Biochemist: The target is an NfeD-like C-terminal domain-containing protein from Pseudomonadota, with this sequence: MPLWRRLARANAGPSQDNPFLNRRSAALVGREFTLEKPIIDGNGTVRIDDTVWRVAGPDTPAGSRVRIVQADGAHLTVTAA

The starting minibinder is: SRDAIARLFRELWRLAREEDADEREAERLARAFVGEFRSSNYSPEMQRANFEGLADWLAEAADSKSARIVLRILREAGRELQ

The predicted pose of the binder on its target:
Amino acid sequence: MPLWRRLARANAGPSQDNPFLNRRSAALVGREFTLEKPIIDGNGTVRIDDTVWRVAGPDTPAGSRVRIVQADGAHLTVTAA
Amino acid sequence: SRDAIARLFRELWRLAREEDADEREAERLARAFVGEFRSSNYSPEMQRANFEGLADWLAEAADSKSARIVLRILREAGRELQ
């Protein structure tokens, strides 16, 4: 076993990160879109490439531009663009 | 204007959640909100999304007379769109 793998194992604590689940949402960070439905009480949904995502953000009427600033698995955080 | 729409959206949401909200003020704000969309360049689909989205939330989350007034006005406005 190479030394770098032994060091990586020793330093890899309990990482339960599921990279494949996070990759789809992480790739969305930085994208802007127009809300098709309003964000109410801090919650909403958006459709991106025929996939519906849950979003959290400021109360915002539909038709507004928003930007994805954080992704945590299937949950997106947006802000006003 | 889009700024006026956003302000009215937030005011309506806040007012409709209050148990003792002034019914006349609630009606005035709901009609102003609809009116701002009528004078805007938003598509009918986008206008309907706002009216129905807020109405659906109010129907589930609020039970005041003011919320029912706002809900009725928003749903009527949504039905009037083509």

Structural biologist: Every structure and every effect on binding here is a computed prediction, not a measurement.

Biochemist: What does R10S, in the binder's first helix, do?

Structural biologist: Predicted binding is much weaker than for the starting design, our reference. R10 only grazes the target's D59, yet with serine the model finds no reliable placement for the binder. Perhaps a long, positive side chain matters near that acidic residue, even with little direct contact.

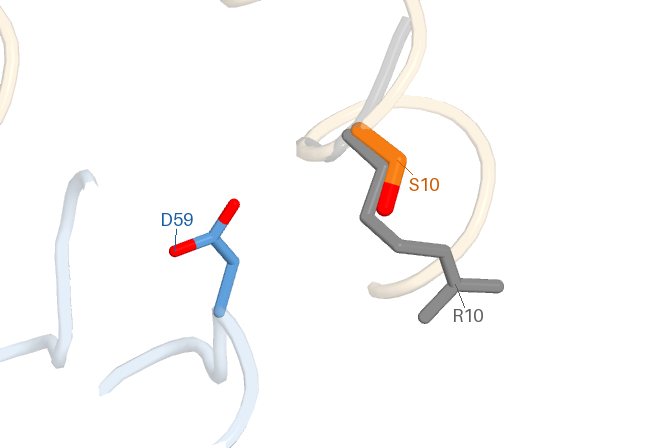
R10S beside target D59, with the variant laid onto the reference pose, the old side chain gray, the new one orange and the target blue. Here and below, any dashes link polar atoms that lie close in one sampled model; the description keeps to bonds found in a majority of the models.

Biochemist: And R2N with R17Y, in the same helix?

Structural biologist: The pair makes predicted binding much weaker. In the reference, R2 hydrogen-bonds to the backbone of target G63, and R17 brushes target D41. The variant has no convincing pose. Losing that hydrogen bond or the two positive charges could be responsible, but I can't separate the mutations.

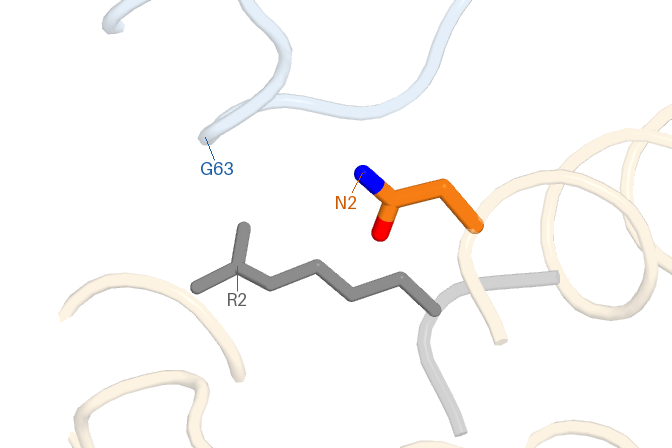
R2N and target G63.

Biochemist: What about M46I, in the third helix?

Structural biologist: Predicted binding is stronger, so this becomes the reference. Both methionine and isoleucine rest against target A62 and G63, which leaves the gain unexplained by contacts alone. A stiffer, branched hydrophobic side chain may fit these very small residues more snugly.

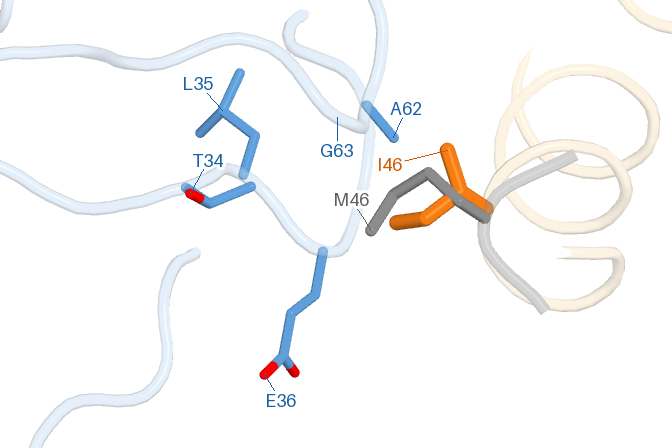
M46I with target T34, L35, E36, A62 and G63.

Biochemist: How does R17Y fare alongside A49Y?

Structural biologist: Binding is predicted to be far weaker. The binder's A49, in the third helix, lightly touches target E36, P38 and A62, and R17 skims target D41. With both tyrosines, no dependable pose emerges. A large ring may not fit at 49, but R17Y appears in both this design and the earlier pair, so it could also be the cause.

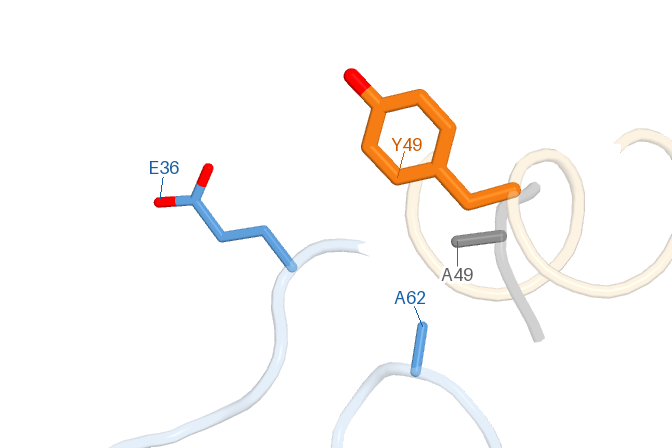
A49Y near target E36 and A62.

Biochemist: F9Y adds just a hydroxyl in the first helix. What happens?

Structural biologist: Predicted binding drops sharply. F9 lies against target P38, I40, D59, T60 and P61, bridging two loops. Tyrosine keeps P38, I40 and P61 but loses D59 and T60. The binder's A6 also leaves target P61, and its I46 leaves target A62. I infer that the hydroxyl is hard to accommodate and nudges the binder out of its seat.

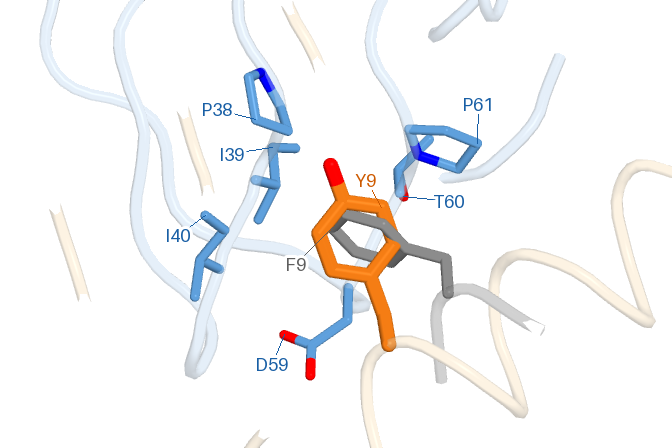
F9Y among target P38, I39, I40, D59, T60 and P61.

Biochemist: And N50Q, in the third helix?

Structural biologist: That gives much weaker predicted binding. N50 nestles against target P61 and A62 and hydrogen-bonds to the A62 backbone. With glutamine, the model cannot place the binder with confidence. The amide is the same, but an extra methylene probably carries it past the position that bond requires.

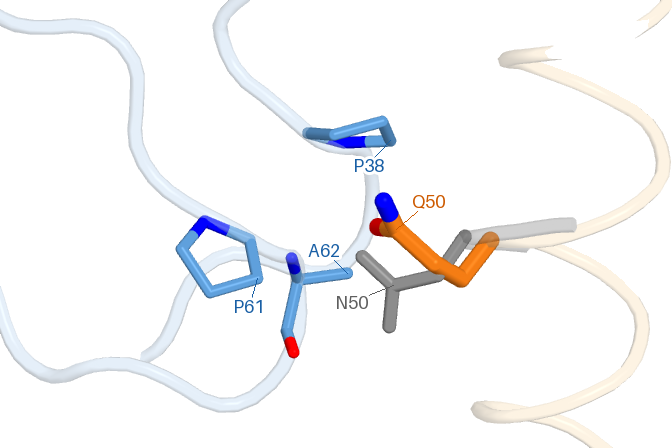
N50Q overlaid on the reference pose, with target P38, P61 and A62.

Biochemist: What does I46L do?

Structural biologist: It weakens predicted binding. Leucine still touches target A62 and G63, so the contacts don't account for the difference. As the two side chains are isomers, shape is the likely reason: isoleucine branches closer to the backbone.

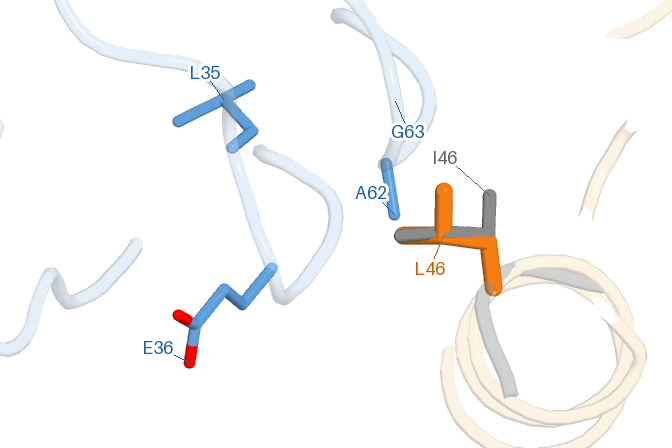
I46L with target L35, E36, A62 and G63.

Biochemist: How about F9L together with R10Q?

Structural biologist: Predicted binding is weaker. Leucine touches only target I40, giving up the ring's contacts with P38, D59, T60 and P61, while glutamine settles against target D59. The binder's R2 gains target P61, but its A6, I46 and W57 lose P61, A62 and D41, respectively. Leucine seems unable to span both loops, though the lost charge at 10 may contribute.

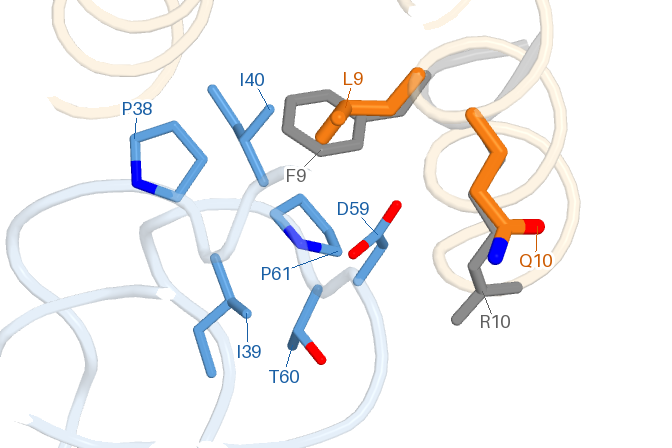
F9L and R10Q with target P38, I39, I40, D59, T60 and P61, the old binder laid onto the new pose.

Biochemist: And F9M paired with Y42H?

Structural biologist: Predicted binding is about the same, and the reference stays. Methionine keeps only target T60 and P61. The binder's Y42, in the loop before the third helix, rests on target G63, whereas histidine makes no lasting contact. The pose shifts: binder R2 and W57 pick up target P61 and W4, while A6 and I46 lose P61 and A62. The new contacts may offset the losses, so this doesn't show that either mutation is harmless alone.

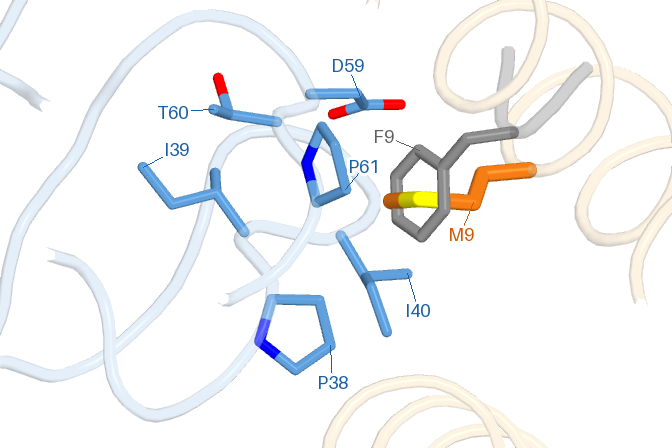
F9M among target P38, I39, I40, D59, T60 and P61.

Biochemist: What comes of L54F, in the third helix?

Structural biologist: Much weaker predicted binding. L54 makes a hydrophobic contact with target I40, and phenylalanine leaves the binder without a credible pose. The ring is hydrophobic too, so I suspect it is too bulky or too flat for the space beside I40.

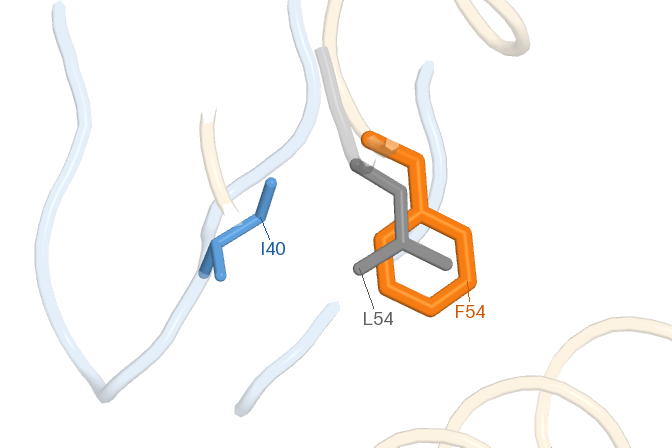
L54F superimposed on the reference pose, next to target I40.

Biochemist: What is the effect of I46E?

Structural biologist: Predicted binding falls a long way. Where isoleucine covers target A62 and G63, glutamate yields no trustworthy complex. Those residues offer nothing to balance a negative charge, and the target's nearby E36 could repel it.

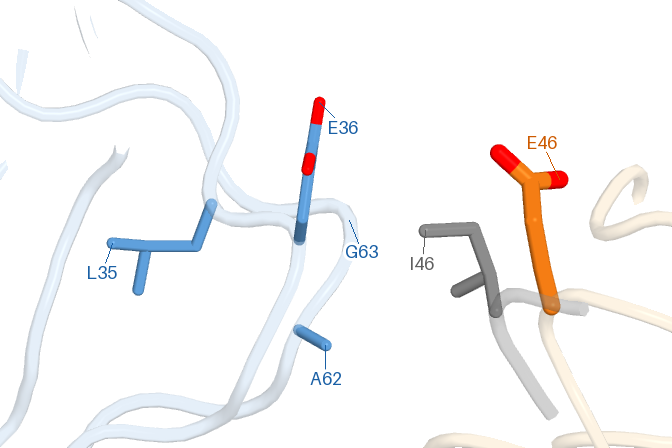
I46E laid onto the reference pose, with target L35, E36, A62 and G63.

Biochemist: And D3E in the first helix with A32R in the second?

Structural biologist: Together they strengthen predicted binding, and both enter the reference. Neither position touches the target steadily, before or after. Elsewhere, binder W57 gains target P2 and R5, and binder E60 gains P2, near the target's N-terminus. Any effect seems indirect, and I can't credit either mutation alone.

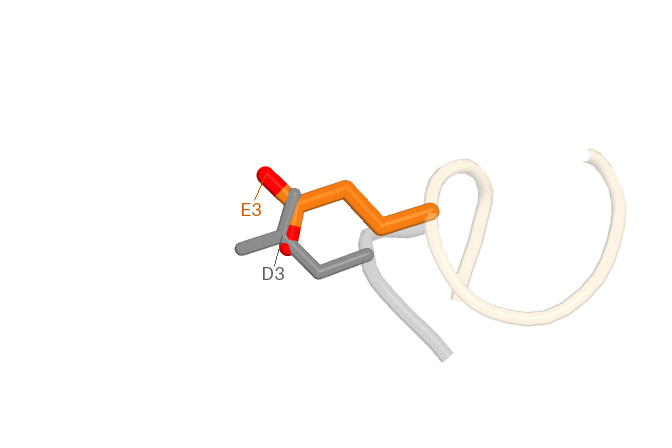
D3E, with no target residue close enough to draw.

Biochemist: What about F9L combined with R10M?

Structural biologist: This design is predicted to bind much more weakly. Methionine keeps the contact that R10 now makes with target D59, though without the charge. Leucine again touches only target I40, losing P38, D59, T60 and P61. Binder A6, I46 and W57 let go of target P61, A62 and P2, respectively. The repeated pattern suggests leucine fills this site poorly, but both F9L designs also remove R10.

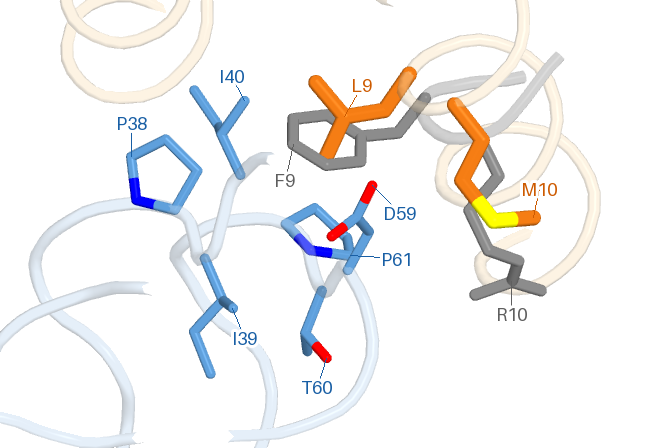
F9L and R10M with target P38, I39, I40, D59, T60 and P61.

Biochemist: How does I46T compare?

Structural biologist: Its predicted binding is weaker. Threonine holds on to target A62 but not G63, and binder W57 loses target P2 and R5. Threonine branches like isoleucine but is smaller and polar, so branching alone appears insufficient without the hydrophobic reach.

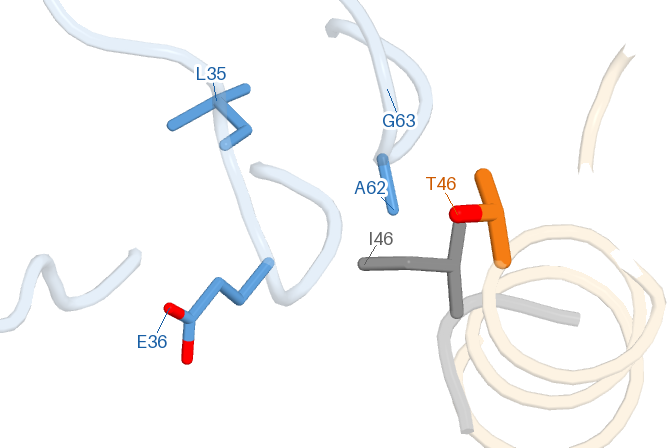
I46T with target L35, E36, A62 and G63.

Biochemist: And N50D?

Structural biologist: Predicted binding is far weaker. The asparagine's contacts with target P61 and A62 give way to no well-defined pose at all. Aspartate is nearly the same size, but it is charged and cannot donate a hydrogen bond to the A62 backbone. Together with N50Q, this suggests that both length and amide chemistry matter.

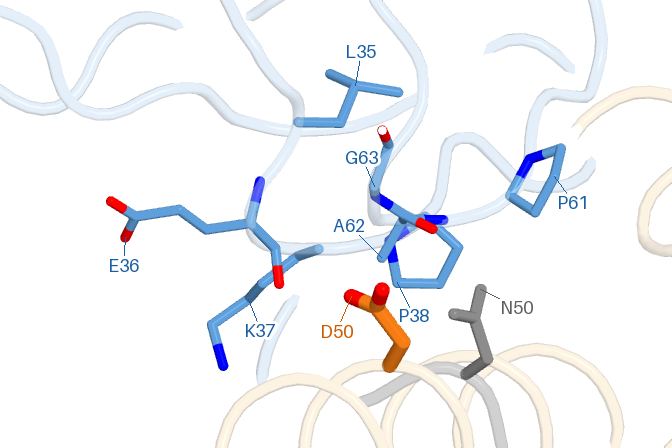
N50D overlaid on the reference pose, with target L35, E36, K37, P38, P61, A62 and G63.

Biochemist: What does W57R, in the third helix, do?

Structural biologist: It makes predicted binding stronger and joins the reference. Tryptophan touches target P2, W4, R5, I40 and D41. Arginine keeps I40 and forms a salt bridge with D41, while the others drop away, as does binder E60's contact with target P2. Arginine's long stem can lie along I40 as its tip pairs with the acid, which apparently outweighs touching the N-terminal segment.

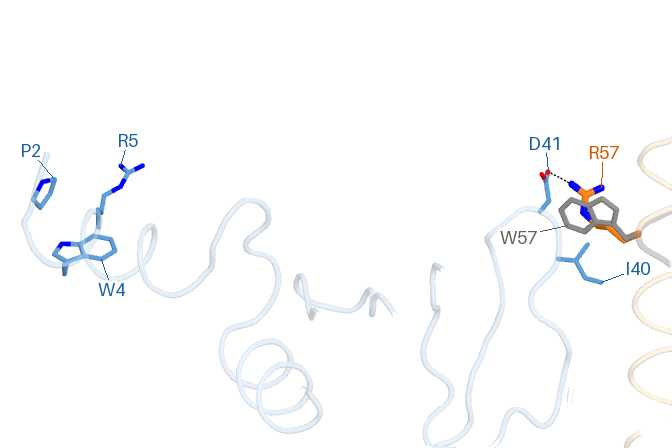
W57R with target P2, W4, R5, I40 and D41.

Biochemist: What about N41D, in the binder's loop before the third helix?

Structural biologist: Predicted binding is essentially unchanged, so the reference keeps asparagine. Neither side chain has a lasting contact with the target, which probably explains why the added charge matters so little here.

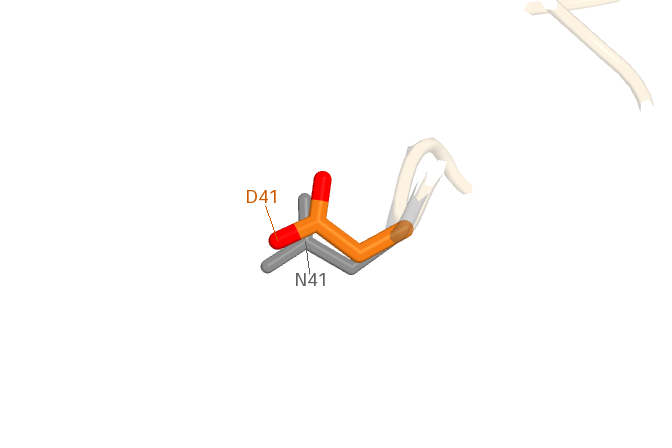
Binder N41D, with no target residue within drawing range.

Biochemist: And G53S, in the third helix?

Structural biologist: Predicted binding stays about level, and the mutation is not carried forward. Glycine only just reaches target P38 and I40, while serine sits against P38. There seems to be room for a small side chain, with no evident benefit.

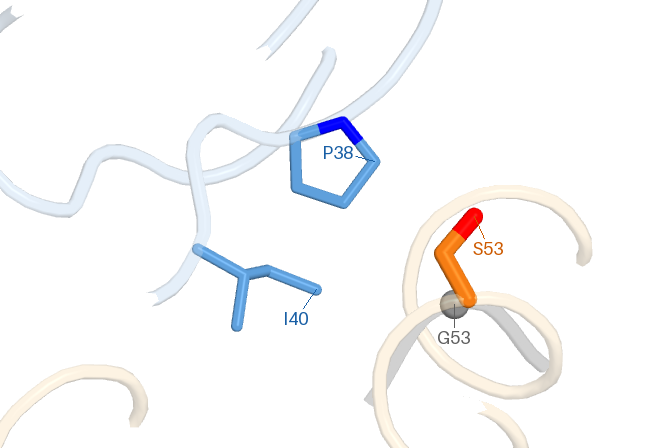
G53S beside target P38 and I40.

Biochemist: How does S39G, in the second helix, fare?

Structural biologist: It makes no appreciable difference to predicted binding, so serine stays. Neither residue engages the target consistently, and any flexibility that glycine adds doesn't seem to affect the interface.

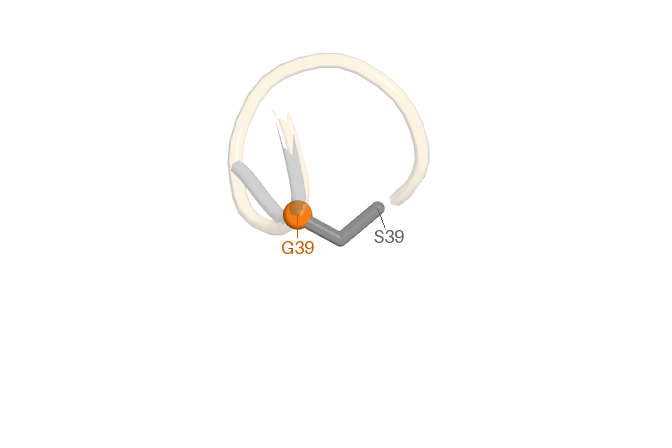
S39G, with no target residue near enough to show.

Biochemist: Which design is best overall?

Structural biologist: The one carrying D3E, A32R, M46I and W57R. Its predicted binding is much stronger than the starting design's, and its interface is modelled with confidence. Its sequence is: SREAIARLFRELWRLAREEDADEREAERLARRFVGEFRSSNYSPEIQRANFEGLADRLAEAADSKSARIVLRILREAGRELQ

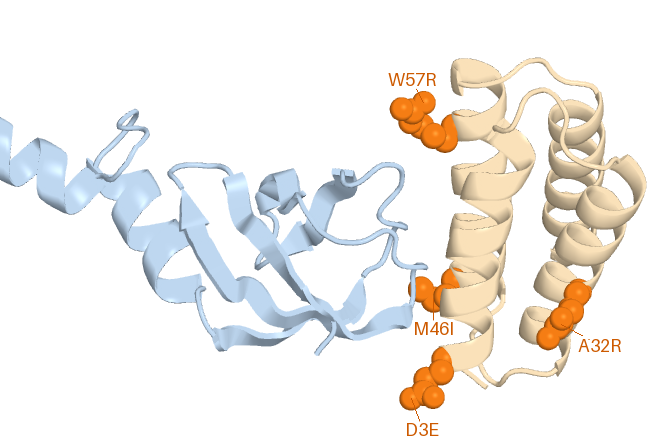
The whole final complex, with the target pale blue, the binder pale orange and side chains that differ from the start as orange spheres.

Biochemist: So what does this target want from a binder?

Structural biologist: The predictions favor close hydrophobic packing over the target's loops around P38 to D41 and D59 to A62, continuing to G63, with a few well-placed polar groups. On the binder, F9 bridges both loops. I5 and A6 cover target P61, W13 and L54 meet target I40, and Y42 and I46 cover target G63, although I5, A6 and W13 are never varied. Isoleucine does best of the residues tried at 46.

Among polar side chains, the predictions favor asparagine at 50 for its hydrogen bond to the target's A62 backbone, and arginines facing the target's acids. R57 forms a salt bridge with target D41, and R10 hydrogen-bonds to the backbone of target D59 in the final model.

They argue against tyrosine at 9 and probably leucine too, serine at 10, a polar or acidic residue at 46, glutamine or aspartate at 50, and phenylalanine at 54. Binder positions 39, 41 and 53 tolerate the small changes tried, but where the binder fits closely against these loops, even a conservative swap can greatly weaken predicted binding.